# Shaping a minibinder against a Bacteroidota thioesterase

The starting design is a 77-residue minibinder of strands and helices, and it has no reliably predicted way of sitting on its target, a thioesterase from Bacteroidota. All structures and binding outcomes here are computed; none is measured.

Target sequence: MFFDEIPIRVRYGETDQMGVVHHGNYALYLEMGRTEWLRKKGISYKEMEDDGVMLPVISMNLKFKKSALYDEVIKVKTTLPKLPSVKIEFDYEIYNENGDLLVSANTVLAFIDMKTKRPIKCPDYILEKLQS

Starting design: GEEYLLTVVIEYDDDGYLYLRIYDENGKLLFEEVRYLDPDSASYDDFYDALEDFEAVAEFVLENYDDYFYDYYLYRR

Predicted starting complex, target first:
């Protein structure tokens, strides 16, 4: 599967007094989209970490075009543009209910062996799930 | 095309530096903060704390955009 979309209702605590989403909360929305994208491939962070592999973010690029508002339902589109090696990259687009593009983003994550603390290649069992 | 008002980049480089960079729509660097995190000794908690700090700094700068970048717009006159 090349992309996934999830709806997120913007919560009061995620906005300023004017009802505009704090820019820092978009990183959370990206994580929610990425987590669900992986889960639909049968990959969970919990199971990965139980197997001794962490997947920390090492780069994040967010391009802001328009703000989301309190109680608006945004749609987070998450895409895996290529198969990973040591790093896995995700592309994101966030839309409001009107279909306006709010944010375009990219994250890069590294597969890290939790015992050695060193980068590793994407484990074979994960790579197989990404290809299914 | 797609026009973006601001671009926020948070990136950890190969030399151990964590960057926060904010660019305008023309790619001009408006704001930069840098922190060294020794790749041999920094814990994952240190990385996540630094990332969280930089996300908070970015939020502060973006919320105060007009005030913070006022001199930038003056040079455009």
């Amino acid at each position: 599967m090349f992309f996934d979309e999830i709806p997120i209702r913007v919560r009061y605590g995620e906005t300023d007094q004017m009802g505009v989403v704090h820019h820092g909360n978009y990183a959370l929305y990206l994580e929610m989209g990425r987590t669900e994208w992986l889960r639909k491939k049968g990959i969970s962070y919990k199971e990965m970490e139980d197997d001794g592999v962490m997947l920390p973010v090492i780069s994040m690029n967010l391009k802001f075009k328009k703000s989301a508002l309190y109680d608006e339902v945004i749609k987070v589109k998450t895409t895996l543009p290529k198969l990973p090696s040591v790093k896995i990259e995700f592309d994101y687009e966030i839309y409001n209910e009107n279909g306006d593009l709010l944010v375009s983003a990219n994250t890069v994550l590294a597969f890290i062996d939790m015992k050695t603390k060193r980068p590793i290649k994407c484990p074979d069992y994960i790579l197989e799930k990404l290809q299914s | 095309g797609e026009e973006y008002l601001l671009t926020v980049v948070i990136e950890y480089d190969d030399d151990g530096y964590l960057y926060l960079r904010i660019y305008d729509e023309n790619g001009k660097l408006l704001f930069e903060e840098v922190r060294y995190l020794d790749p041999d000794s920094a814990s994952y908690d240190d990385f996540y704390d630094a990332l969280e700090d930089f996300e908070a700094v970015a939020e502060f700068v973006l919320e105060n955009y007009d005030d913070y970048f006022y001199d930038y717009y003056l040079y455009r006159r």

Each round applies one or more mutations to the template, the best design so far. Mutations carry forward only when the variant ranks better. Target residues are always identified as such, and all others belong to the binder.

## The first strand and first helix

E11, on the first strand, has no known partners while the binder's placement is uncertain. What does removing its charge with E11L do? The variant ranks worse. Its placement is still uncertain, so no contact can explain the result.

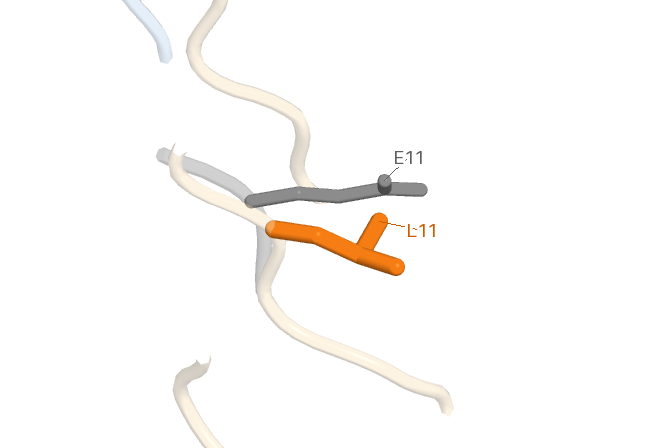
E11L, with the old binder overlaid on the new pose and no target residue near enough to draw; close-ups show old side chains in gray, new ones in orange and target residues in blue. Here and below, any dashes link polar atoms that lie close in one sampled model; the description keeps to bonds found in a majority of the models.

L5 and T7 share that strand and likewise lack dependable contacts. How does L5V/T7F fare, shrinking one and making the other aromatic? It also ranks worse. No trustworthy pose emerges, and the two effects cannot be separated.

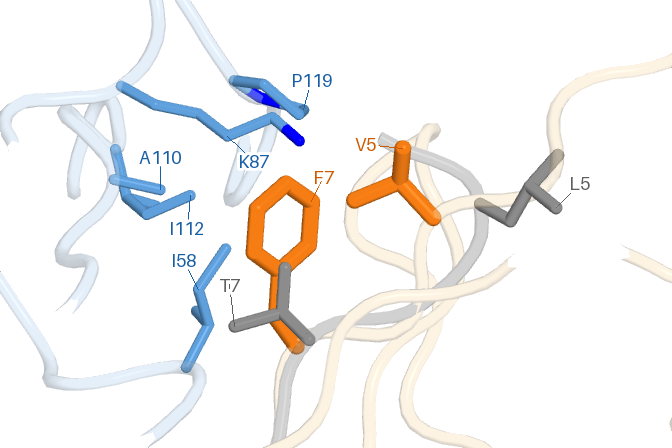
L5V/T7F, with the old binder overlaid on the new pose, near target I58, K87, A110, I112 and P119.

L51, in the first helix, has no assignable partners either. What happens when L51F gives it a ring? The design ranks far better and becomes the template. It now has a defined pose, with F51 lying against target V57, I58, S59 and M60. The broad, flat ring probably covers this stretch more fully than leucine can, helping to seat the binder.

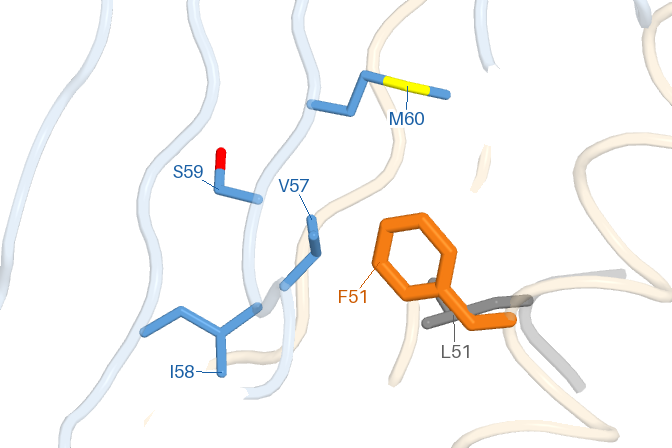
L51F beside target V57, I58, S59 and M60.

V8 makes a backbone hydrogen bond with target L62 and touches target F64. Does a ring suit this position, as in V8Y? The result ranks worse. Y8 keeps those interactions and adds packing against target M60 and L62, while binder Y44 shifts from target P56 to target K117. That shift suggests the extra bulk nudges the binder out of its fit.

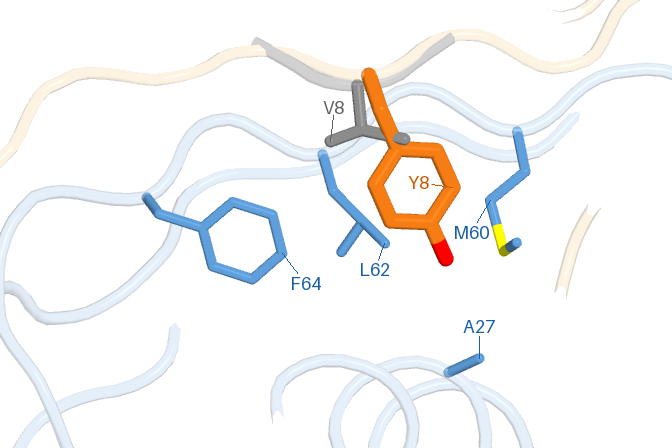
V8Y among target A27, M60, L62 and F64.

T7 rests against target K63, and E59 against target H22. What comes of T7D/E59N, which moves a negative charge from helix to strand? It ranks worse than the template. D7 keeps its neighbour and hydrogen-bonds to target N61, while N59 bonds to the backbone of target G24. However, E2 loses target L101, and Y4 loses its packing and hydrogen bond with target S104. Those losses may outweigh the gains, though neither mutation can be singled out.

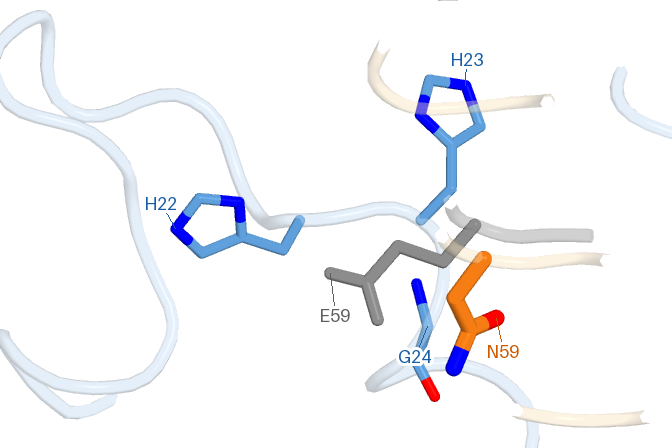
E59N near target H22, H23 and G24.

## The C-terminal loop and the target's strand

R76, in the loop at the binder's tail, has no lasting contact with the target. Does the small, uncharged side chain of R76V matter? The ranking is about the same, so arginine stays. V76 touches target S67 and forms a backbone hydrogen bond with it, but a contact at a possibly mobile chain end may be worth little.

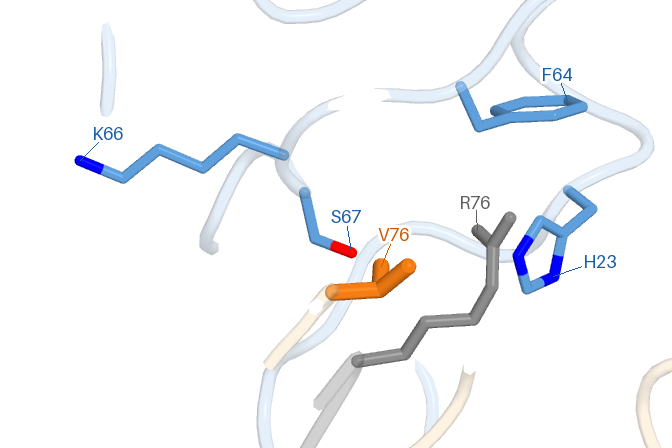
R76V with target H23, F64, K66 and S67.

T7 touches target K63, while F51 covers target V57 through M60. Can leucine serve at both, in T7L/F51L? This variant ranks far worse, and its pose is no longer dependable. Since L51F alone establishes the pose, losing the ring is the likely cause, although T7L may contribute.

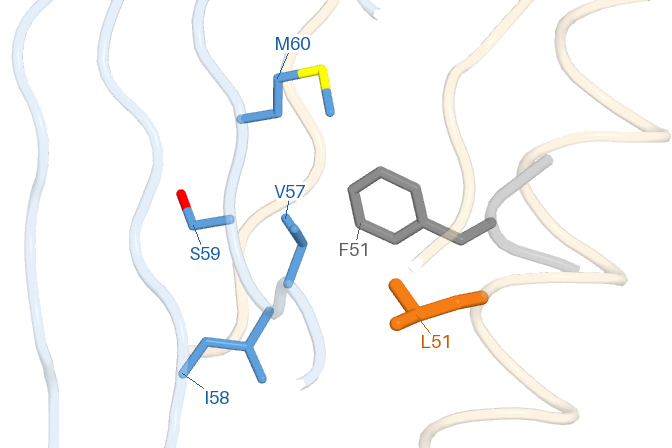
F51L against target V57, I58, S59 and M60.

L6 shares a backbone hydrogen bond with target F64, and V9 only grazes target M60 and N61. How does L6F/V9N compare? It ranks better, and both mutations join the template. F6 retains the backbone bond and now packs against target F64, while N9 hydrogen-bonds to target N61. Ring against ring and amide with amide are both plausible matches, but the credit belongs to the pair.

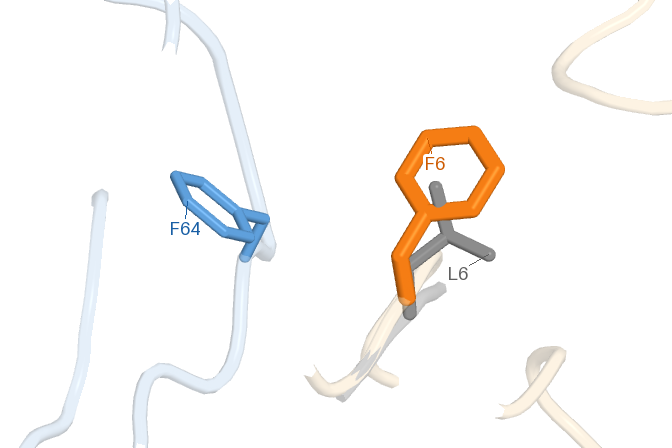
L6F beside target F64.

## Around the interface

F31, on the third strand, makes no consistent target contact. What does adding a hydroxyl through F31Y change? The ranking hardly moves, and the template is kept. Y31 has no regular partner on the target either, which probably leaves the hydroxyl nothing to contribute.

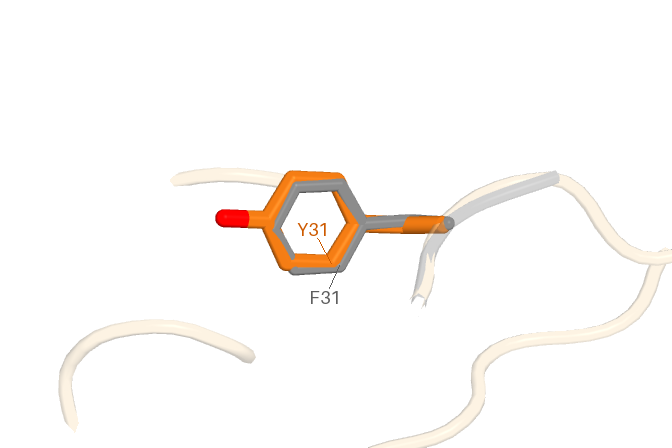
F31Y, with no target residue near enough to draw.

Neither Y68, in the second helix, nor R76 holds a steady contact. What follows from Y68K/R76P, which introduces a lysine and a rigid proline? The variant ranks about level and is set aside. Neither new residue engages the target, so the interface seems indifferent to the pair.

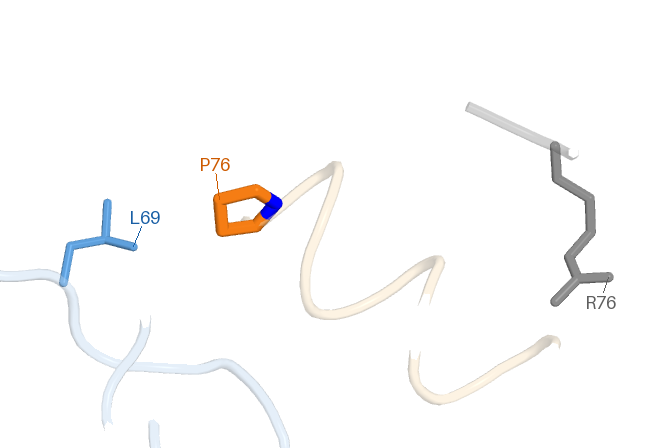
R76P near target L69, with the old binder overlaid on the new pose.

And what of R76P alone, replacing the same unengaged arginine? Again the ranking is essentially unchanged, and the template stands. P76 finds no steady partner. This also makes it unlikely that the previous round hides two large, opposing effects.

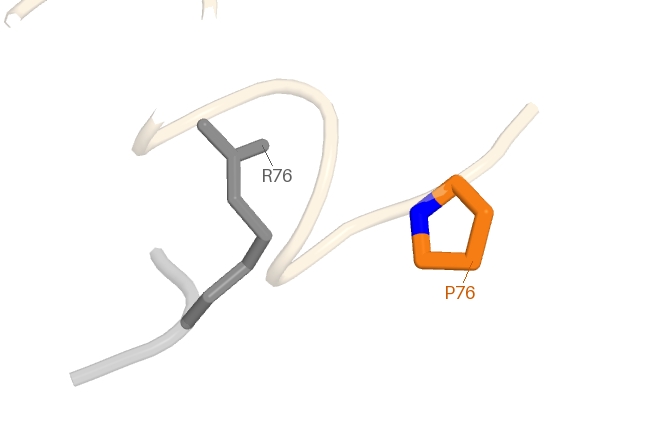
R76P, with the old binder overlaid on the new pose and no target residue within drawing range.

## The helix face and the N-terminal segment

In the current template, E59 lies against target G24. How does E59D, the same charge on a shorter side chain, perform? It ranks about the same and is not adopted. D59 keeps that contact and hydrogen-bonds to the backbone of target H23 and G24. Such bonds may only repay the cost of taking water away from a carboxylate.

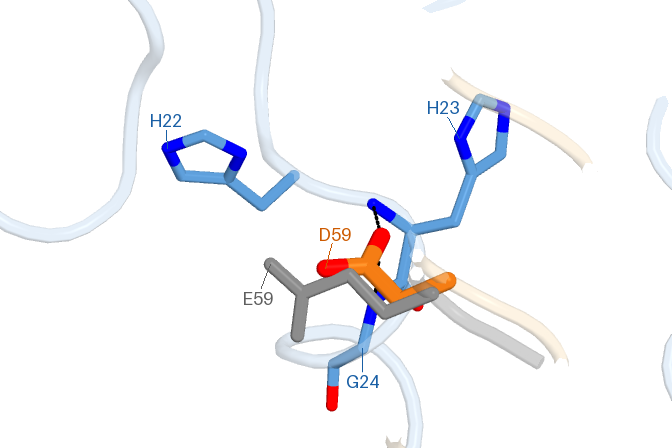
E59D beside target H22, H23 and G24.

L5 has a backbone bond with target F64 and touches target K65, while N9 hydrogen-bonds to target N61. What does L5Y/N9T bring? A worse ranking. Y5 keeps the old interactions, adds hydrogen bonds to target H23 and S67, and packs against target H23 and F64. T9 still bonds to target N61. Yet Y4 loses its hydrogen bond to target S104, so the pair may gain its new contacts by disturbing the neighbouring loop.

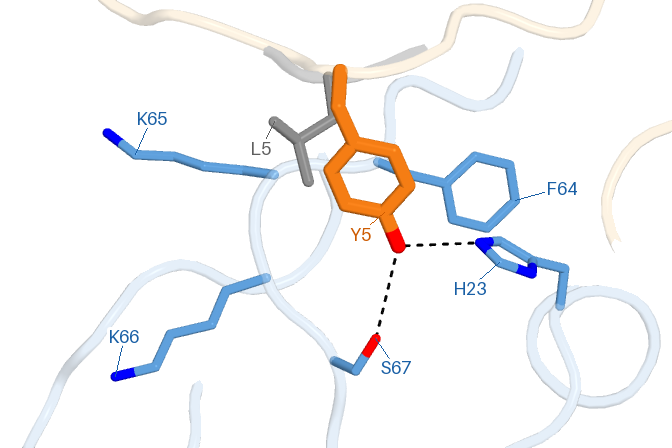
L5Y among target H23, F64, K65, K66 and S67.

Y4 itself nestles against target K63, F64, K65 and S104, hydrogen-bonding to the last, and N9 bonds to target N61. How does the design respond to Y4K/N9I? It ranks far worse. K4 holds no steady contact, and I9 touches target N61 without a hydrogen bond. L5 loses its backbone bond to target F64 and F51 loses target S59, though F47 gains target P56. The target's lysines may repel K4, and isoleucine cannot replace an amide's bonding; either or both could explain the drop.

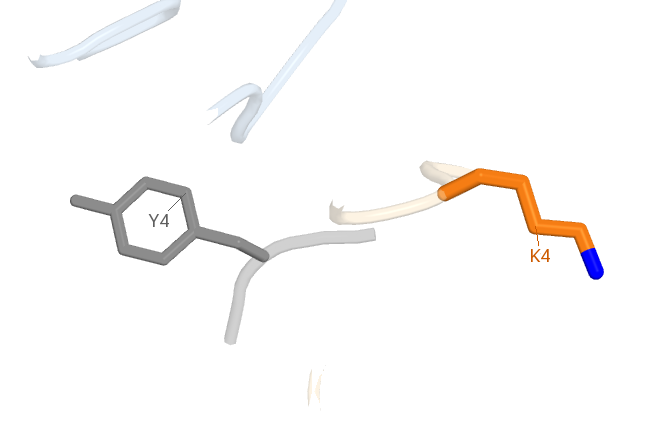
Y4K, with the old binder overlaid on the new pose and no target residue close enough to show.

## Along the binder's helices

E55, one helical turn from F51, touches target M60. What happens when E55I makes it hydrophobic? The design ranks better and takes over as the template. I55 packs against G24 and A27 on the target's helix. Farther along, E59 gains a hydrogen bond to the backbone of target G24, and E63 bonds to target H23, including its backbone. Isoleucine probably suits the small glycine and alanine better than a charged group does, letting the helices settle together.

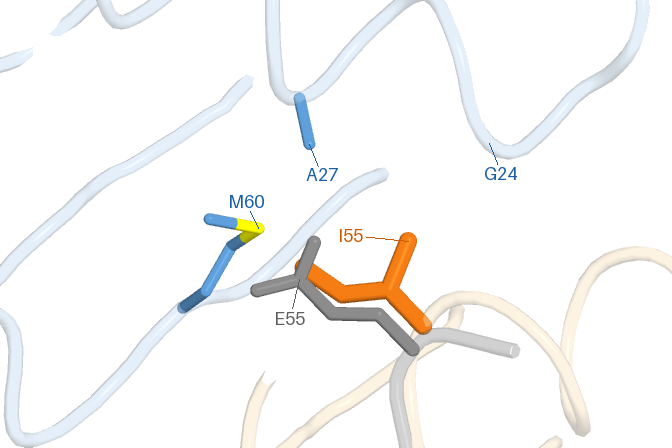
E55I with target G24, A27 and M60.

The binder's L62 touches both H23 and F64 of the target. Does moving its branch point with L62I make a difference? The ranking stays much the same, and leucine remains. I62 keeps only target H23, suggesting that this position's contact with target F64 is dispensable.

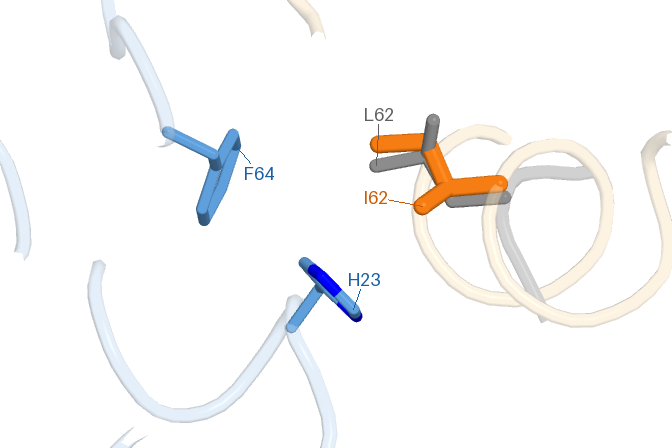
Binder mutation L62I near target H23 and F64.

I10 pairs through its backbone with target M60, and binder L62 still touches target H23 and F64. How do the longer and larger side chains of I10M/L62F fare? They rank far worse. M10 keeps its pairing and adds a backbone hydrogen bond to target S59, while F62 touches only target H23. E59 gains a bond to target H22, but F47 loses target I58 and E63 loses its bonds to target H23. The helix may be displaced, though by which mutation is unresolved.

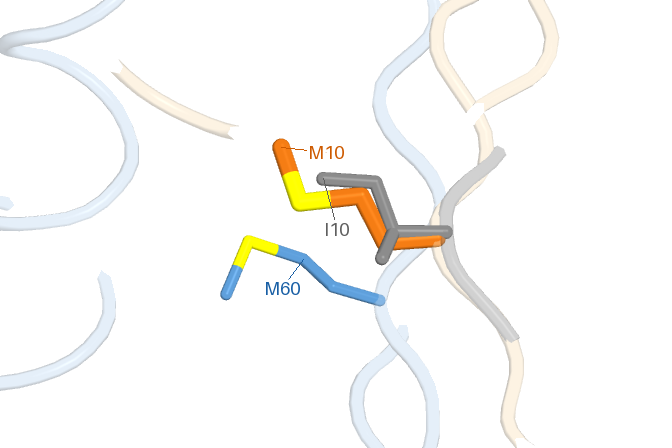
I10M beside target M60.

Y73 and Y75, in the second helix, have no persistent target partners. What does Y73F/Y75L do by removing both hydroxyls and one ring? It ranks about even with the template and is not retained. Neither replacement engages the target, which probably explains the indifference.

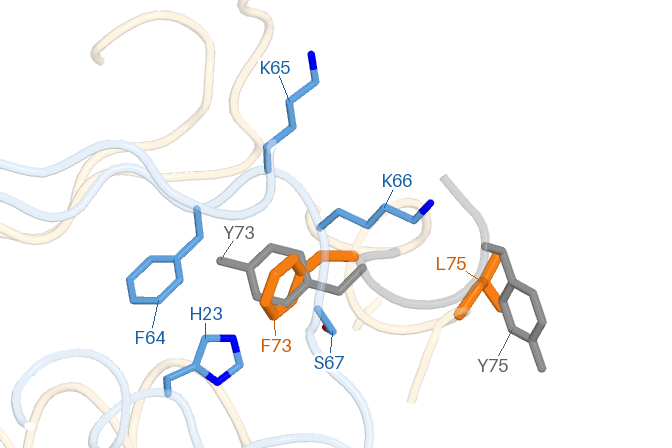
Y73F/Y75L with target H23, F64, K65, K66 and S67.

## The whole interface

The best design carries L6F/V9N/L51F/E55I. It ranks far better than the start, and its interface is predicted with confidence.

Final design: GEEYLFTVNIEYDDDGYLYLRIYDENGKLLFEEVRYLDPDSASYDDFYDAFEDFIAVAEFVLENYDDYFYDYYLYRR

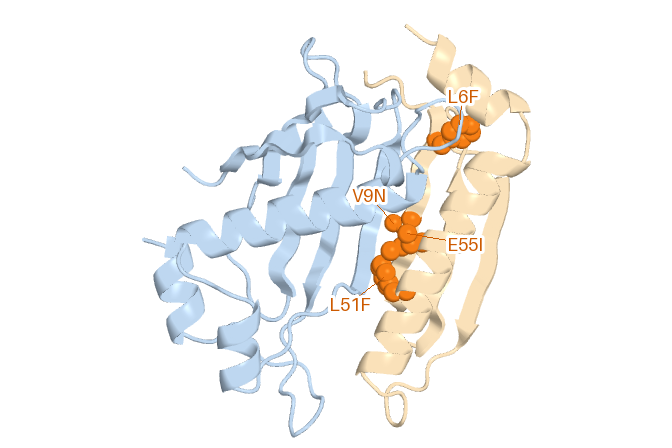
The final complex, with the target in pale blue, the binder in pale orange and the side chains of L6F/V9N/L51F/E55I as orange spheres.

The predictions favor a binder that pairs a strand with the target's strand and lays a helix alongside. The backbones of L5 and F6 bond to target F64, and those of V8, I10 and Y12 to target L62, M60 and I58 respectively. Compact valine is preferred to tyrosine at position 8, and aromatic F6 and polar N9 are favored as a pair. Y4 appears worth protecting, since variants that lose its bond to target S104 rank worse, although each carries two mutations.

On the helix, the clearest preferences are an aromatic F51 over target V57 through M60 and a hydrophobic I55 against target G24 and A27. Acidic residues at 59 and 63 supply hydrogen bonds around target H22 through G24, and binder position 62 accepts leucine or isoleucine.

The predictions offer little reward for changing positions outside the interface. They argue against leucine at 51, against the pairs Y4K/N9I and I10M/L62F, and against adding new contacts at the expense of those that already seat the strand and helix.